The target here is a PQQ-binding-like beta-propeller repeat protein from Paenibacillus sonchi, and the stretch used may be a single domain of it.

Target sequence: MFICRGDFFQLICVDSAGKEVWTTAVEGFMSQPPIVDINSNVYTVSYKEARGRGYSYLQSFSKEGKENWRIKLEGVLTLPVLSSDGEIVLLLNNTSGWIEKTQVITVTQK

The binder is a minibinder of 81 residues.

Starting design: QEIEIEPFEIPSRELWKIKEEVRERVRSMTSRGRKRREAEAVLNKYKNRLRESFKESGLSEKEFEKFLKKLFKVILAQLAQ

Structure prediction before any mutation:
């Protein structure tokens, strides 16, 4: 059994006995619980500000804790969902000014 | 590995209304199947209003239906909380 959790700027994954398998840094503050797919890939959503602008990162890690890829988007990502097709669907909101529009983001791994 | 990102915009006010109406309708329910049917019903209630917004963006009906399926997945994720 493979369980992952966020702790500020870290992703921590443990085995069925509760023993740490690996820990790795994520780019920003983890704002959502990590999600795990059927192949034990782990996905994290995190957020940080730079020069007065907010950025979210969606990062993917292998079951061994190696970063597979990342994407950076301006705004706040929330509600990550894995589809049966391996797509990741999230909401993205603007962090500046009037929030009139929300984006539904689909991330496809090819 | 190549990563493709596909954004679709929705008015934040409409998304909020959909999410709140779903939450209110399923508040007293215990069956996941019933909650799912209610969420689908709410989304269908807003479908024509959302379609009109998509017409202004120039997107096809096929692209709109694809968007609705993704929006439904997000709504269902909210119910799993």
């Amino acid at each position: 059994m493979f369980i992952c959790r966020g702790d500020f700027f870290q992703l921590i994954c443990v085995d069925s006995a509760g023993k740490e398998v690996w820990t790795t840094a994520v780019e920003g503050f983890m704002s959502q619980p990590p999600i795990v797919d059927i192949n034990s890939n782990v996905y994290t959503v995190s957020y940080k500000e730079a020069r007065g602008r907010g950025y979210s990162y969606l990062q993917s890690f292998s079951k061994e804790g190696k970063e597979n890829w990342r994407i950076k988007l301006e705004g706040v990502l929330t509600l990550p969902v894995l589809s049966s097709d391996g797509e990741i669907v999230l909401l993205l909101n603007n962090t500046s000014g009037w929030i009139e529009k929300t984006q539904v983001i689909t991330v496809t791994q090819k | 590995q190549e990563i493709e990102i596909e954004p679709f915009e929705i008015p934040s006010r409409e998304l909020w209304k959909i999410k709140e109406e779903v939450r209110e309708r399923v508040r007293s329910m215990t069956s996941r199947g019933r909650k799912r049917r209610e969420a689908e019903a709410v989304l269908n209630k807003y479908k024509n209003r959302l379609r009109e917004s998509f017409k202004e963006s120039g997107l096809s009906e096929k692209e709109f239906e694809k968007f609705l399926k993704k929006l439904f997945k997000v709504i269902l994720a909210q119910l799993a909380q």

No laboratory measurement informs what follows: the structures and the effects on binding are all computed predictions.

In its modelled pose, the starting design lays its first strand along the target strand that runs from T102 to K110. Backbone H-bonds join binder E2, E4, E6, F8 and I10 to target K110, T108, T106, V104 and T102 in turn. Between them, binder I3 rests on target W69 and Q109, and I5 on I71. E4 also forms a salt bridge with K110. At the start of the first helix, S12 bonds with the target's E100 to T102 stretch, while L15 touches L91 and T102. The third helix covers a greasy patch: F67 meets V104, K70 lies on V89 and T106, K73 reaches S83, V74 sits among L79, V89 and L91, and A77 touches V81. Each candidate below mutates the incumbent, the best design so far, and replaces it only if predicted to be better.

Does E9S + K70E + A77L favour binding or disfavour it?

Prediction: Disfavours it, strongly; the incumbent stays. In the incumbent, E9 touches target K101, K70 covers V89 and H-bonds to T106, and A77 meets V81. The candidate has no reliable modelled placement, so its new contacts cannot be read. K70E swaps a positive charge for a negative one, which may be part of the trouble, but the three mutations are not separated.

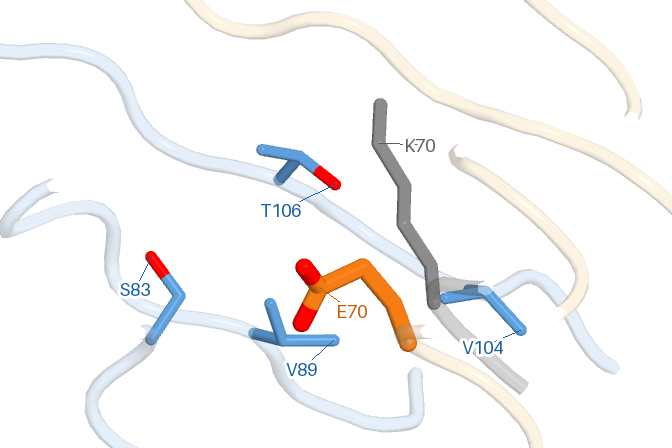
Close-up of K70E, with the old side chain gray, the new one orange and target residues S83, V89, V104 and T106 blue. Only one of the repeated predictions is pictured each time, with dashes for its possible hydrogen bonds; the text follows the consensus of the predictions, so the two can differ.

Can you please tell me, is the E4T + E6K + F67L + K70W variant better, worse, or the same as the running best for binding the target?

Prediction: Much worse, and it is set aside. E4 and E6 pair through their backbones with target T108 and T106, F67 rests on V104, and K70 lies on V89 and T106. With the mutations, the pose is too uncertain to interpret. One possible cost is at position 4, where threonine has no charge to pair with target K110. The blame could equally lie with the other three.

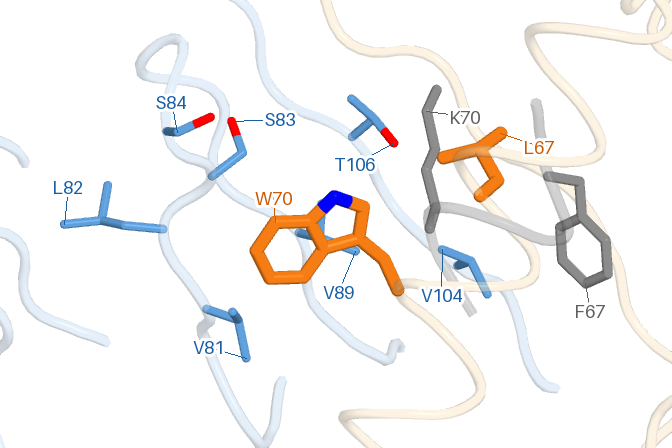
Close-up of F67L and K70W beside target residues including V81, S83, V89, V104 and T106.

Explain whether the L15M variant gains or loses affinity for the target compared with the running best.

Prediction: It loses affinity, and the incumbent is unchanged. This is a single mutation, so the effect belongs to it. L15, in the first helix, touches target L91 and T102; M15 keeps only T102. Nearby, the S12 backbone H-bond with E100 disappears, K73 leaves S83 and V74 leaves L79, though S12 now rests against E100. Methionine is longer and more flexible than leucine, which may unsettle the fit.

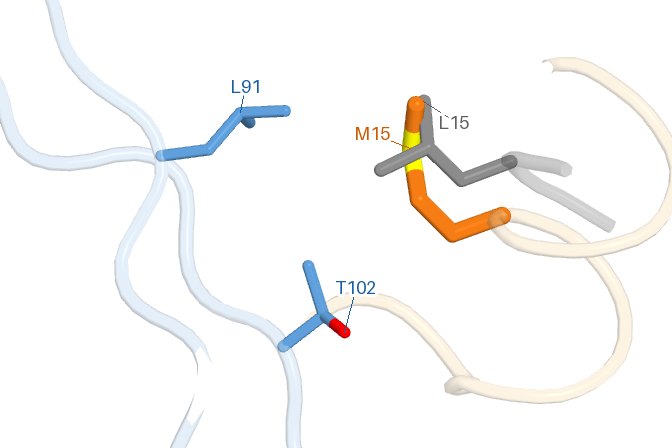
Close-up of L15M with target residues L91 and T102.

Would the E2M + E4Q + E6G + P11K variant outcompete the running best for the target?

Prediction: No, plausibly it would lose by a wide margin, so nothing carries forward. Three of these positions lie on the pairing strand, where E2, E4 and E6 bond through their backbones to target K110, T108 and T106. P11, in the loop after it, only grazes E100 and K101. No trustworthy pose emerges for the candidate. Like threonine before it, glutamine at position 4 is uncharged and cannot keep the salt bridge with K110, a possible factor among four.

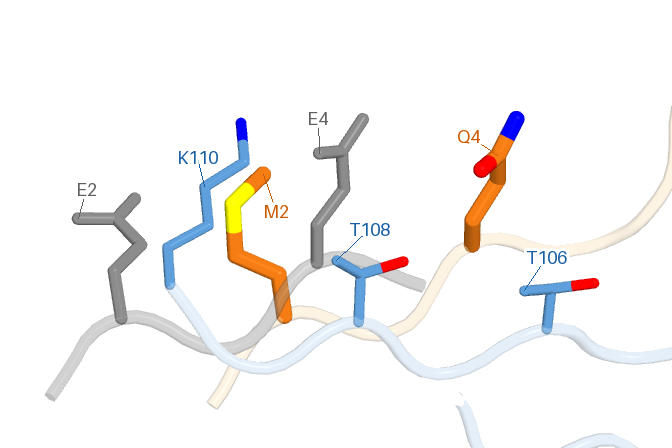
Close-up of E2M and E4Q, laid onto the earlier design's pose, with target residues T106, T108 and K110.

Please excuse the basic question, but what does E6T + I10Y + K73V do to affinity for the target?

Prediction: Reduces it, by a large amount; the incumbent holds. E6 bonds by its backbone to target T106, I10 both bonds to and rests on T102, and K73 reaches S83 from the third helix. The mutated binder cannot be placed with confidence. Tyrosine is much bulkier than isoleucine and may not fit against T102, but the set does not show which mutation matters most.

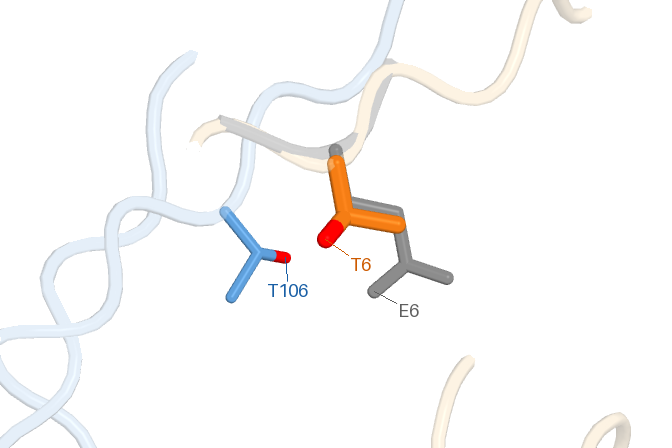
Close-up of E6T with target residue T106.

Does F8L + P11E + F67W + K70Y favour binding or disfavour it?

Prediction: Disfavours it, heavily, and the incumbent remains. F8 holds target V104 by a backbone H-bond, F67 covers the same V104 from the third helix, P11 lies close to E100 and K101, and K70 contacts V89 and T106. None of these contacts can be traced dependably afterwards. As with K70E and K70W, K70Y removes lysine's positive charge, which may hurt, though three other mutations accompany it.

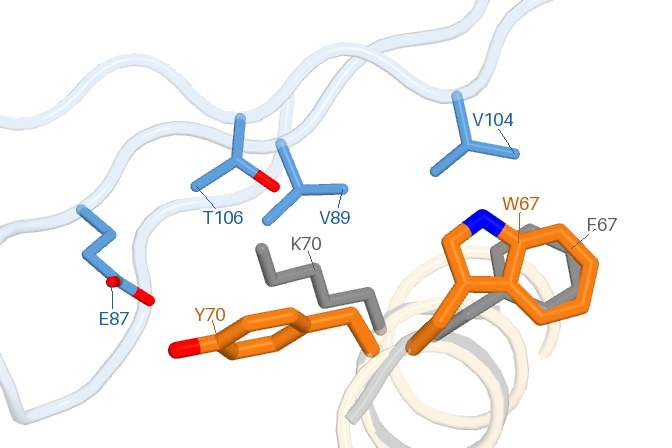
Close-up of F67W and K70Y, laid onto the earlier design's pose, with target residues E87, V89, V104 and T106.

Can you please tell me, is the P7A variant better, worse, or the same as the running best for binding the target?

Prediction: Better, so P7A joins the incumbent. Position 7 is in the pairing strand and makes only light contact with target Q103, V104 and I105, before and after alike. The contacts therefore do not explain the gain. A likely reason lies within the binder: proline has no backbone NH and is awkward in a strand, whereas alanine is not.

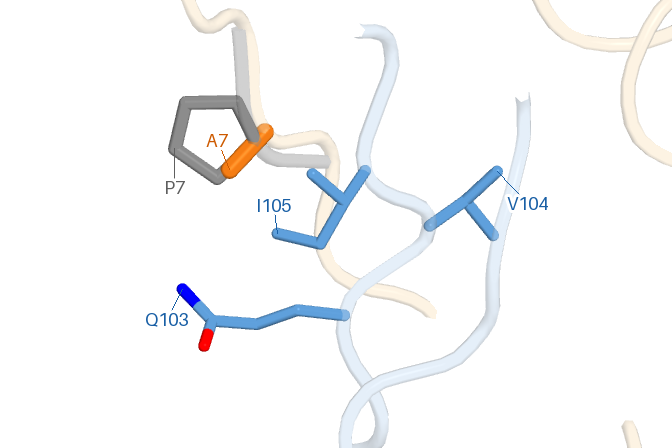
Close-up of P7A with target residues Q103, V104 and I105.

Explain whether the I3N + E6Y + I10N variant gains or loses affinity for the target compared with the running best.

Prediction: It loses affinity, and the drop is large; the incumbent stands. I3 rests on target W69 and Q109, E6 pairs with T106, and I10 pairs with and covers T102. The candidate's modelled position is not dependable enough to list replacements for these contacts. Asparagine is polar and a poor substitute for isoleucine against W69, which may contribute, but the mutations were made together.

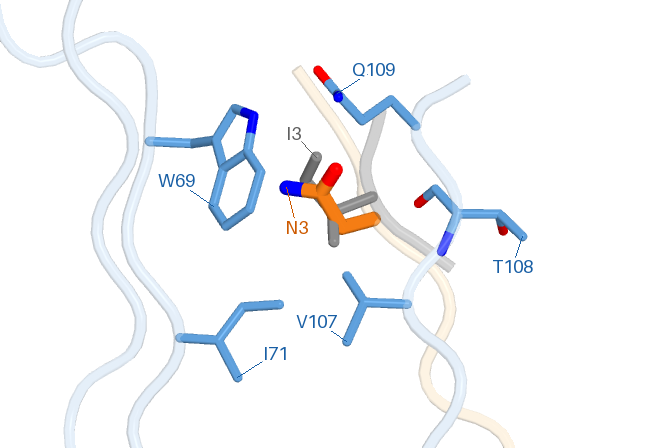
Close-up of I3N with target residues W69, I71, V107, T108 and Q109.

Would the E2Q + A7S + E9Q variant outcompete the running best for the target?

Prediction: Plausibly not; they look evenly matched, and the incumbent is kept. Q2 retains the backbone H-bond with target K110, S7 still grazes Q103 to I105, and Q9 still rests on K101. Elsewhere, S12 leaves I99 and K70 loses its H-bond to T106, with no visible penalty overall. Since position 2 bonds through its backbone, exchanging its side chain may matter little here.

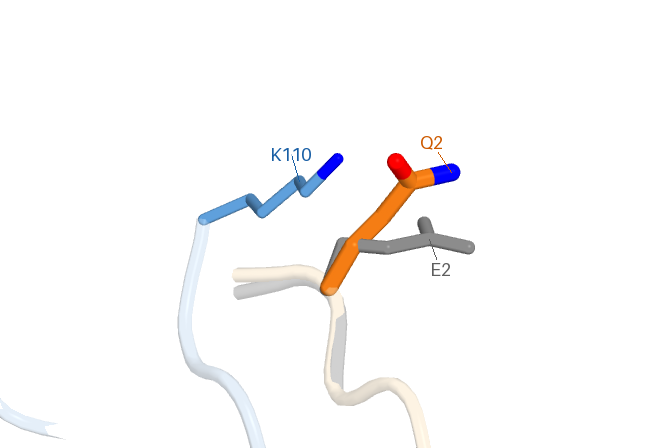
Close-up of E2Q with target residue K110.

Please excuse the basic question, but what does E9D do to affinity for the target?

Prediction: Reduces it, and the mutation is dropped. On paper D9 gains: E9 merely rests on target K101, while D9 forms a salt bridge with K101 and an H-bond to Q103. But neighbouring S12 loses its contact with I99, its backbone H-bond with E100 and its side-chain bond to the K101 backbone, gaining only a side-chain bond to the E100 backbone. Aspartate is shorter than glutamate, so reaching K101 may disturb this neighbourhood.

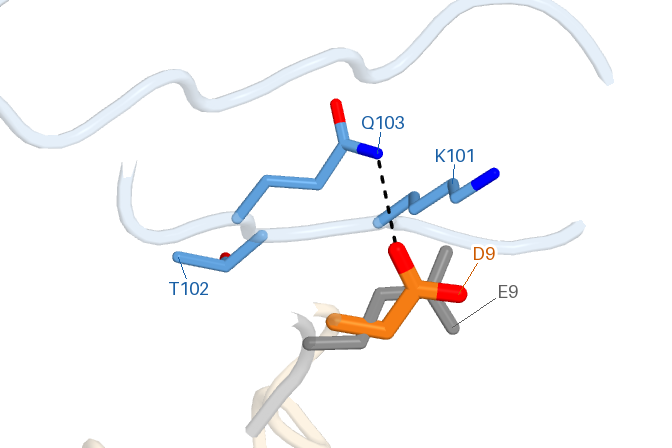
Close-up of E9D with target residues K101, T102 and Q103.

Does I10V + K19I favour binding or disfavour it?

Prediction: Disfavours it, by a wide margin; neither mutation is retained. V10 keeps the backbone H-bond with target T102 but no longer rests on it. K19, on the first helix, had only a slight contact with L79, and I19 has no lasting one. S12 also gives up I99, its backbone bond with E100 and its bond to the K101 backbone. These losses point the right way but do not fully explain so large a drop, and the pair is not separated.

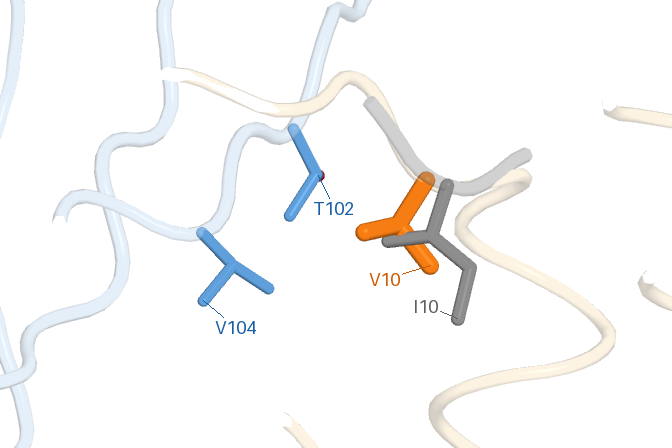
Close-up of I10V with target residues T102 and V104.

Can you please tell me, is the L15V + K73L variant better, worse, or the same as the running best for binding the target?

Prediction: Better, and both mutations enter the incumbent. V15 keeps target T102 but gives up L91, as M15 did, so losing L91 need not be harmful. L73 still rests on S83. Q81 gains L79, while V74 leaves L79 and S12 leaves I99. Leucine is longer than the valine tried earlier at 73, which may help it hold S83. How the gain divides between the two mutations is unknown.

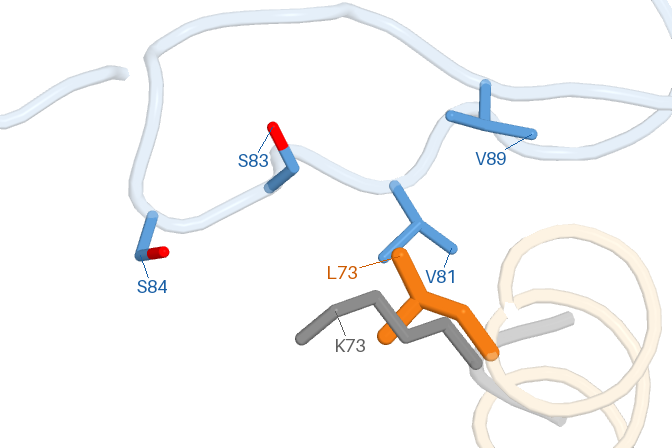
Close-up of K73L with target residues V81, S83, S84 and V89.

Explain whether the F8H variant gains or loses affinity for the target compared with the running best.

Prediction: Neither; affinity is conserved, and the incumbent keeps F8. H8 makes the same backbone H-bond with target V104, and the S12 side chain gains a bond to the E100 backbone. Position 8 appears to work mainly through its backbone, which would explain why so different a side chain changes little.

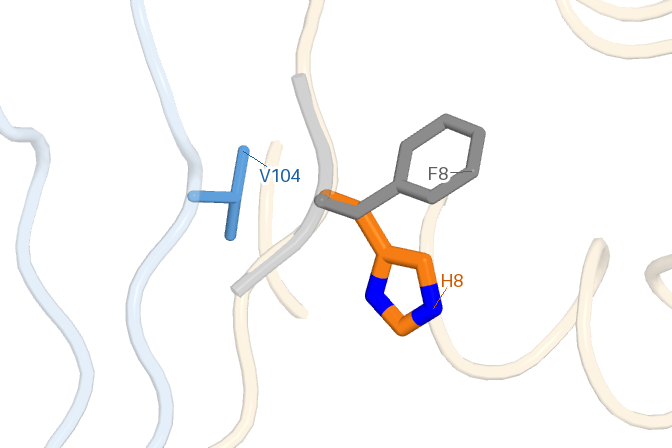
Close-up of F8H with target residue V104.

Would the F8H + I10V + W16R variant outcompete the running best for the target?

Prediction: Yes, plausibly it would, and all three mutations carry forward. H8 and V10 keep their backbone H-bonds with target V104 and T102, and V10 still rests on T102. W16, on the first helix, had no lasting target contact; R16 forms a salt bridge with E100. This pairing of opposite charges may drive the gain, since F8H alone made no difference, but I10V is not isolated. Some contacts go: E9 with Q103, V15 with T102, and the S12 bond to the K101 backbone.

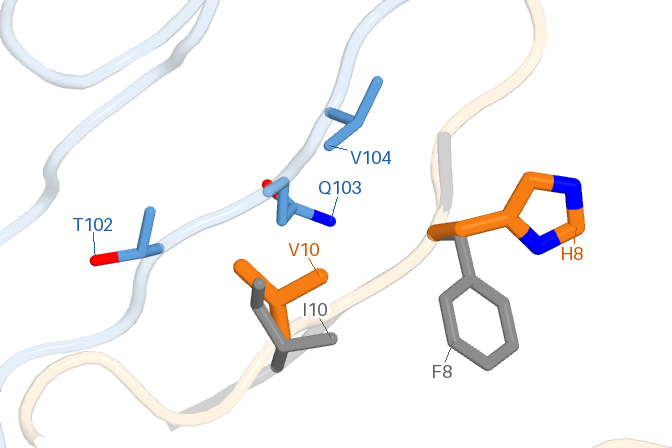
Close-up of F8H and I10V with target residues T102, Q103 and V104.

Please excuse the basic question, but what does E9P do to affinity for the target?

Prediction: Leaves it alone, so the incumbent is not replaced. E9 now only brushes target K101, T102 and Q103, and P9 brushes T102 and Q103. With so little contact at stake, a small effect is unsurprising. Losing the glutamate's charge near K101 carries no evident cost.

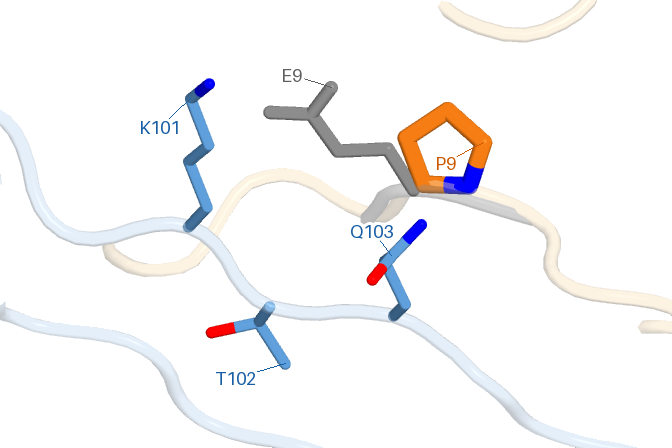
Close-up of E9P with target residues K101, T102 and Q103.

Does E2H + E9P + E14L + R32E favour binding or disfavour it?

Prediction: Favours it, and all four mutations become part of the incumbent. H2 keeps the backbone H-bond with target K110 and now rests on that residue too; its flat aromatic ring may suit the lysine's long chain. P9 stays lightly placed by T102 and Q103. Positions 14 and 32 have no lasting target contact before or after, and Q1 loses its H-bond to Q109. E9P alone was neutral, but the other three are not separated.

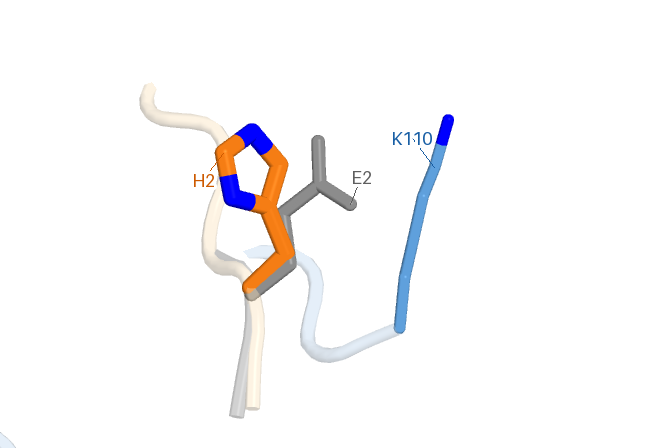
Close-up of E2H with target residue K110.

Can you please tell me, is the I3L + K19I variant better, worse, or the same as the running best for binding the target?

Prediction: The same, and the incumbent stays. L3 keeps target W69 and Q109 and adds I71, while position 19 trades a faint touch on L91 for no lasting contact. Leucine and isoleucine are alike in size and greasiness, which fits the small effect. K19I does no visible harm here, so it may not have been the main fault when paired with I10V.

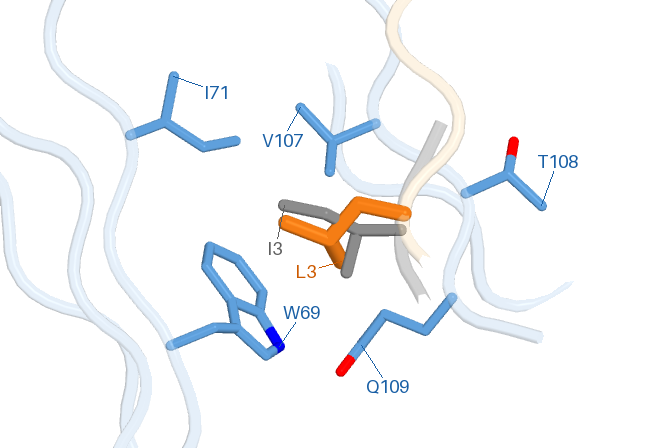
Close-up of I3L with target residues W69, I71, V107, T108 and Q109.

Explain whether the Q1H + I3L + E38Q variant gains or loses affinity for the target compared with the running best.

Prediction: Neither; affinity is conserved, and no mutation is adopted. H1 settles on target N68 and W69, where Q1 only grazed K110. L3 again covers W69, I71 and Q109, and position 38 is away from the target throughout. The contacts look richer without a predicted benefit, and they do not show why.

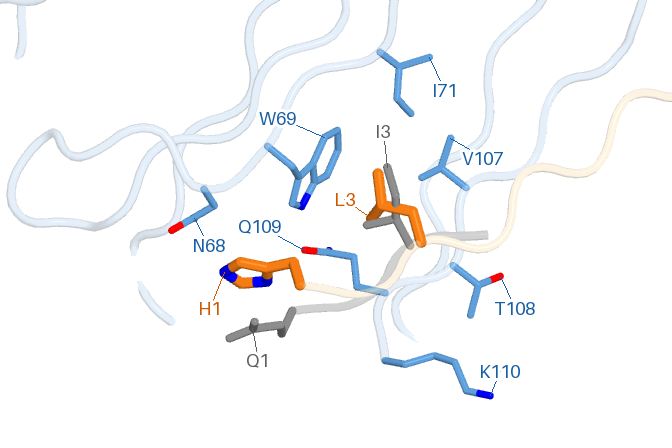
Close-up of Q1H and I3L with target residues including N68, W69, I71, Q109 and K110.

Would the E6V + V10S + K70F + A77L variant outcompete the running best for the target?

Prediction: No, plausibly it would lose badly, and the incumbent is untouched. E6 and V10 pair with target T106 and T102, K70 covers V89 and H-bonds to T106, and A77 lies lightly by L79 and V81. The mutated binder has no pose worth reading in detail. Phenylalanine has neither lysine's charge nor any side-chain group to H-bond with T106, a plausible cost, though not one isolated here.

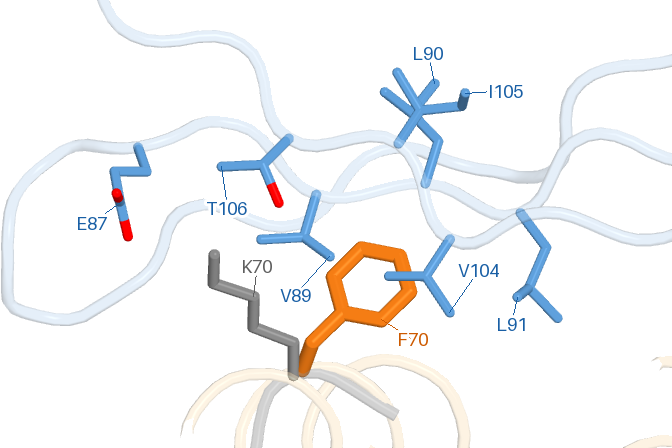
Close-up of K70F, laid onto the earlier design's pose, with target residues including E87, V89, L91, V104 and T106.

The best design overall is therefore the one that took up E2H + E9P + E14L + R32E. Compared with the start, it also carries P7A, F8H, I10V, L15V, W16R and K73L, and it is predicted to bind far better.

Final design: QHIEIEAHPVPSRLVRKIKEEVRERVRSMTSEGRKRREAEAVLNKYKNRLRESFKESGLSEKEFEKFLKKLFLVILAQLAQ

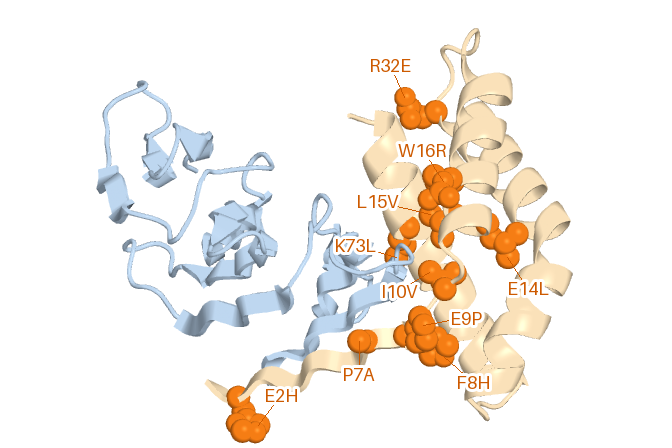
The whole final complex, with the target pale blue, the binder pale orange and the side chains that differ from the start shown as orange spheres.

What, then, does this target want from a binder? The predictions favour a strand laid along target T102 to K110, with backbone H-bonds from binder positions 2, 4, 6, 8 and 10. Where the backbone does the work, some side chains can vary: histidine is accepted at 8, and appears at 2 in the best design. Positions 4 and 6 are best left as glutamate, since every set that changed them fell sharply, though neither was tested alone. Position 7 prefers alanine to proline, the clearest single gain.

Position 3 wants a greasy side chain for W69, with isoleucine and leucine equally good. Position 10 suits isoleucine or valine; tyrosine, asparagine and serine appeared only in sets that failed. At 9, proline costs nothing, whereas aspartate is harmful despite its new salt bridge: an added contact is not always an added benefit.

On the first helix, arginine at 16 can pair with target E100. Position 15 accepts leucine or valine but not methionine. On the third helix, the predictions favour F67 and K70 over V104, V89 and T106, leucine at 73 by S83, and a small alanine at 77. Replacements at 67, 70 and 77 always came in sets that fell sharply, so the case for leaving them alone is consistent but not proven for any one of them. I5 and V74 also touch the target's greasy surface, but they were never varied, so their importance remains open.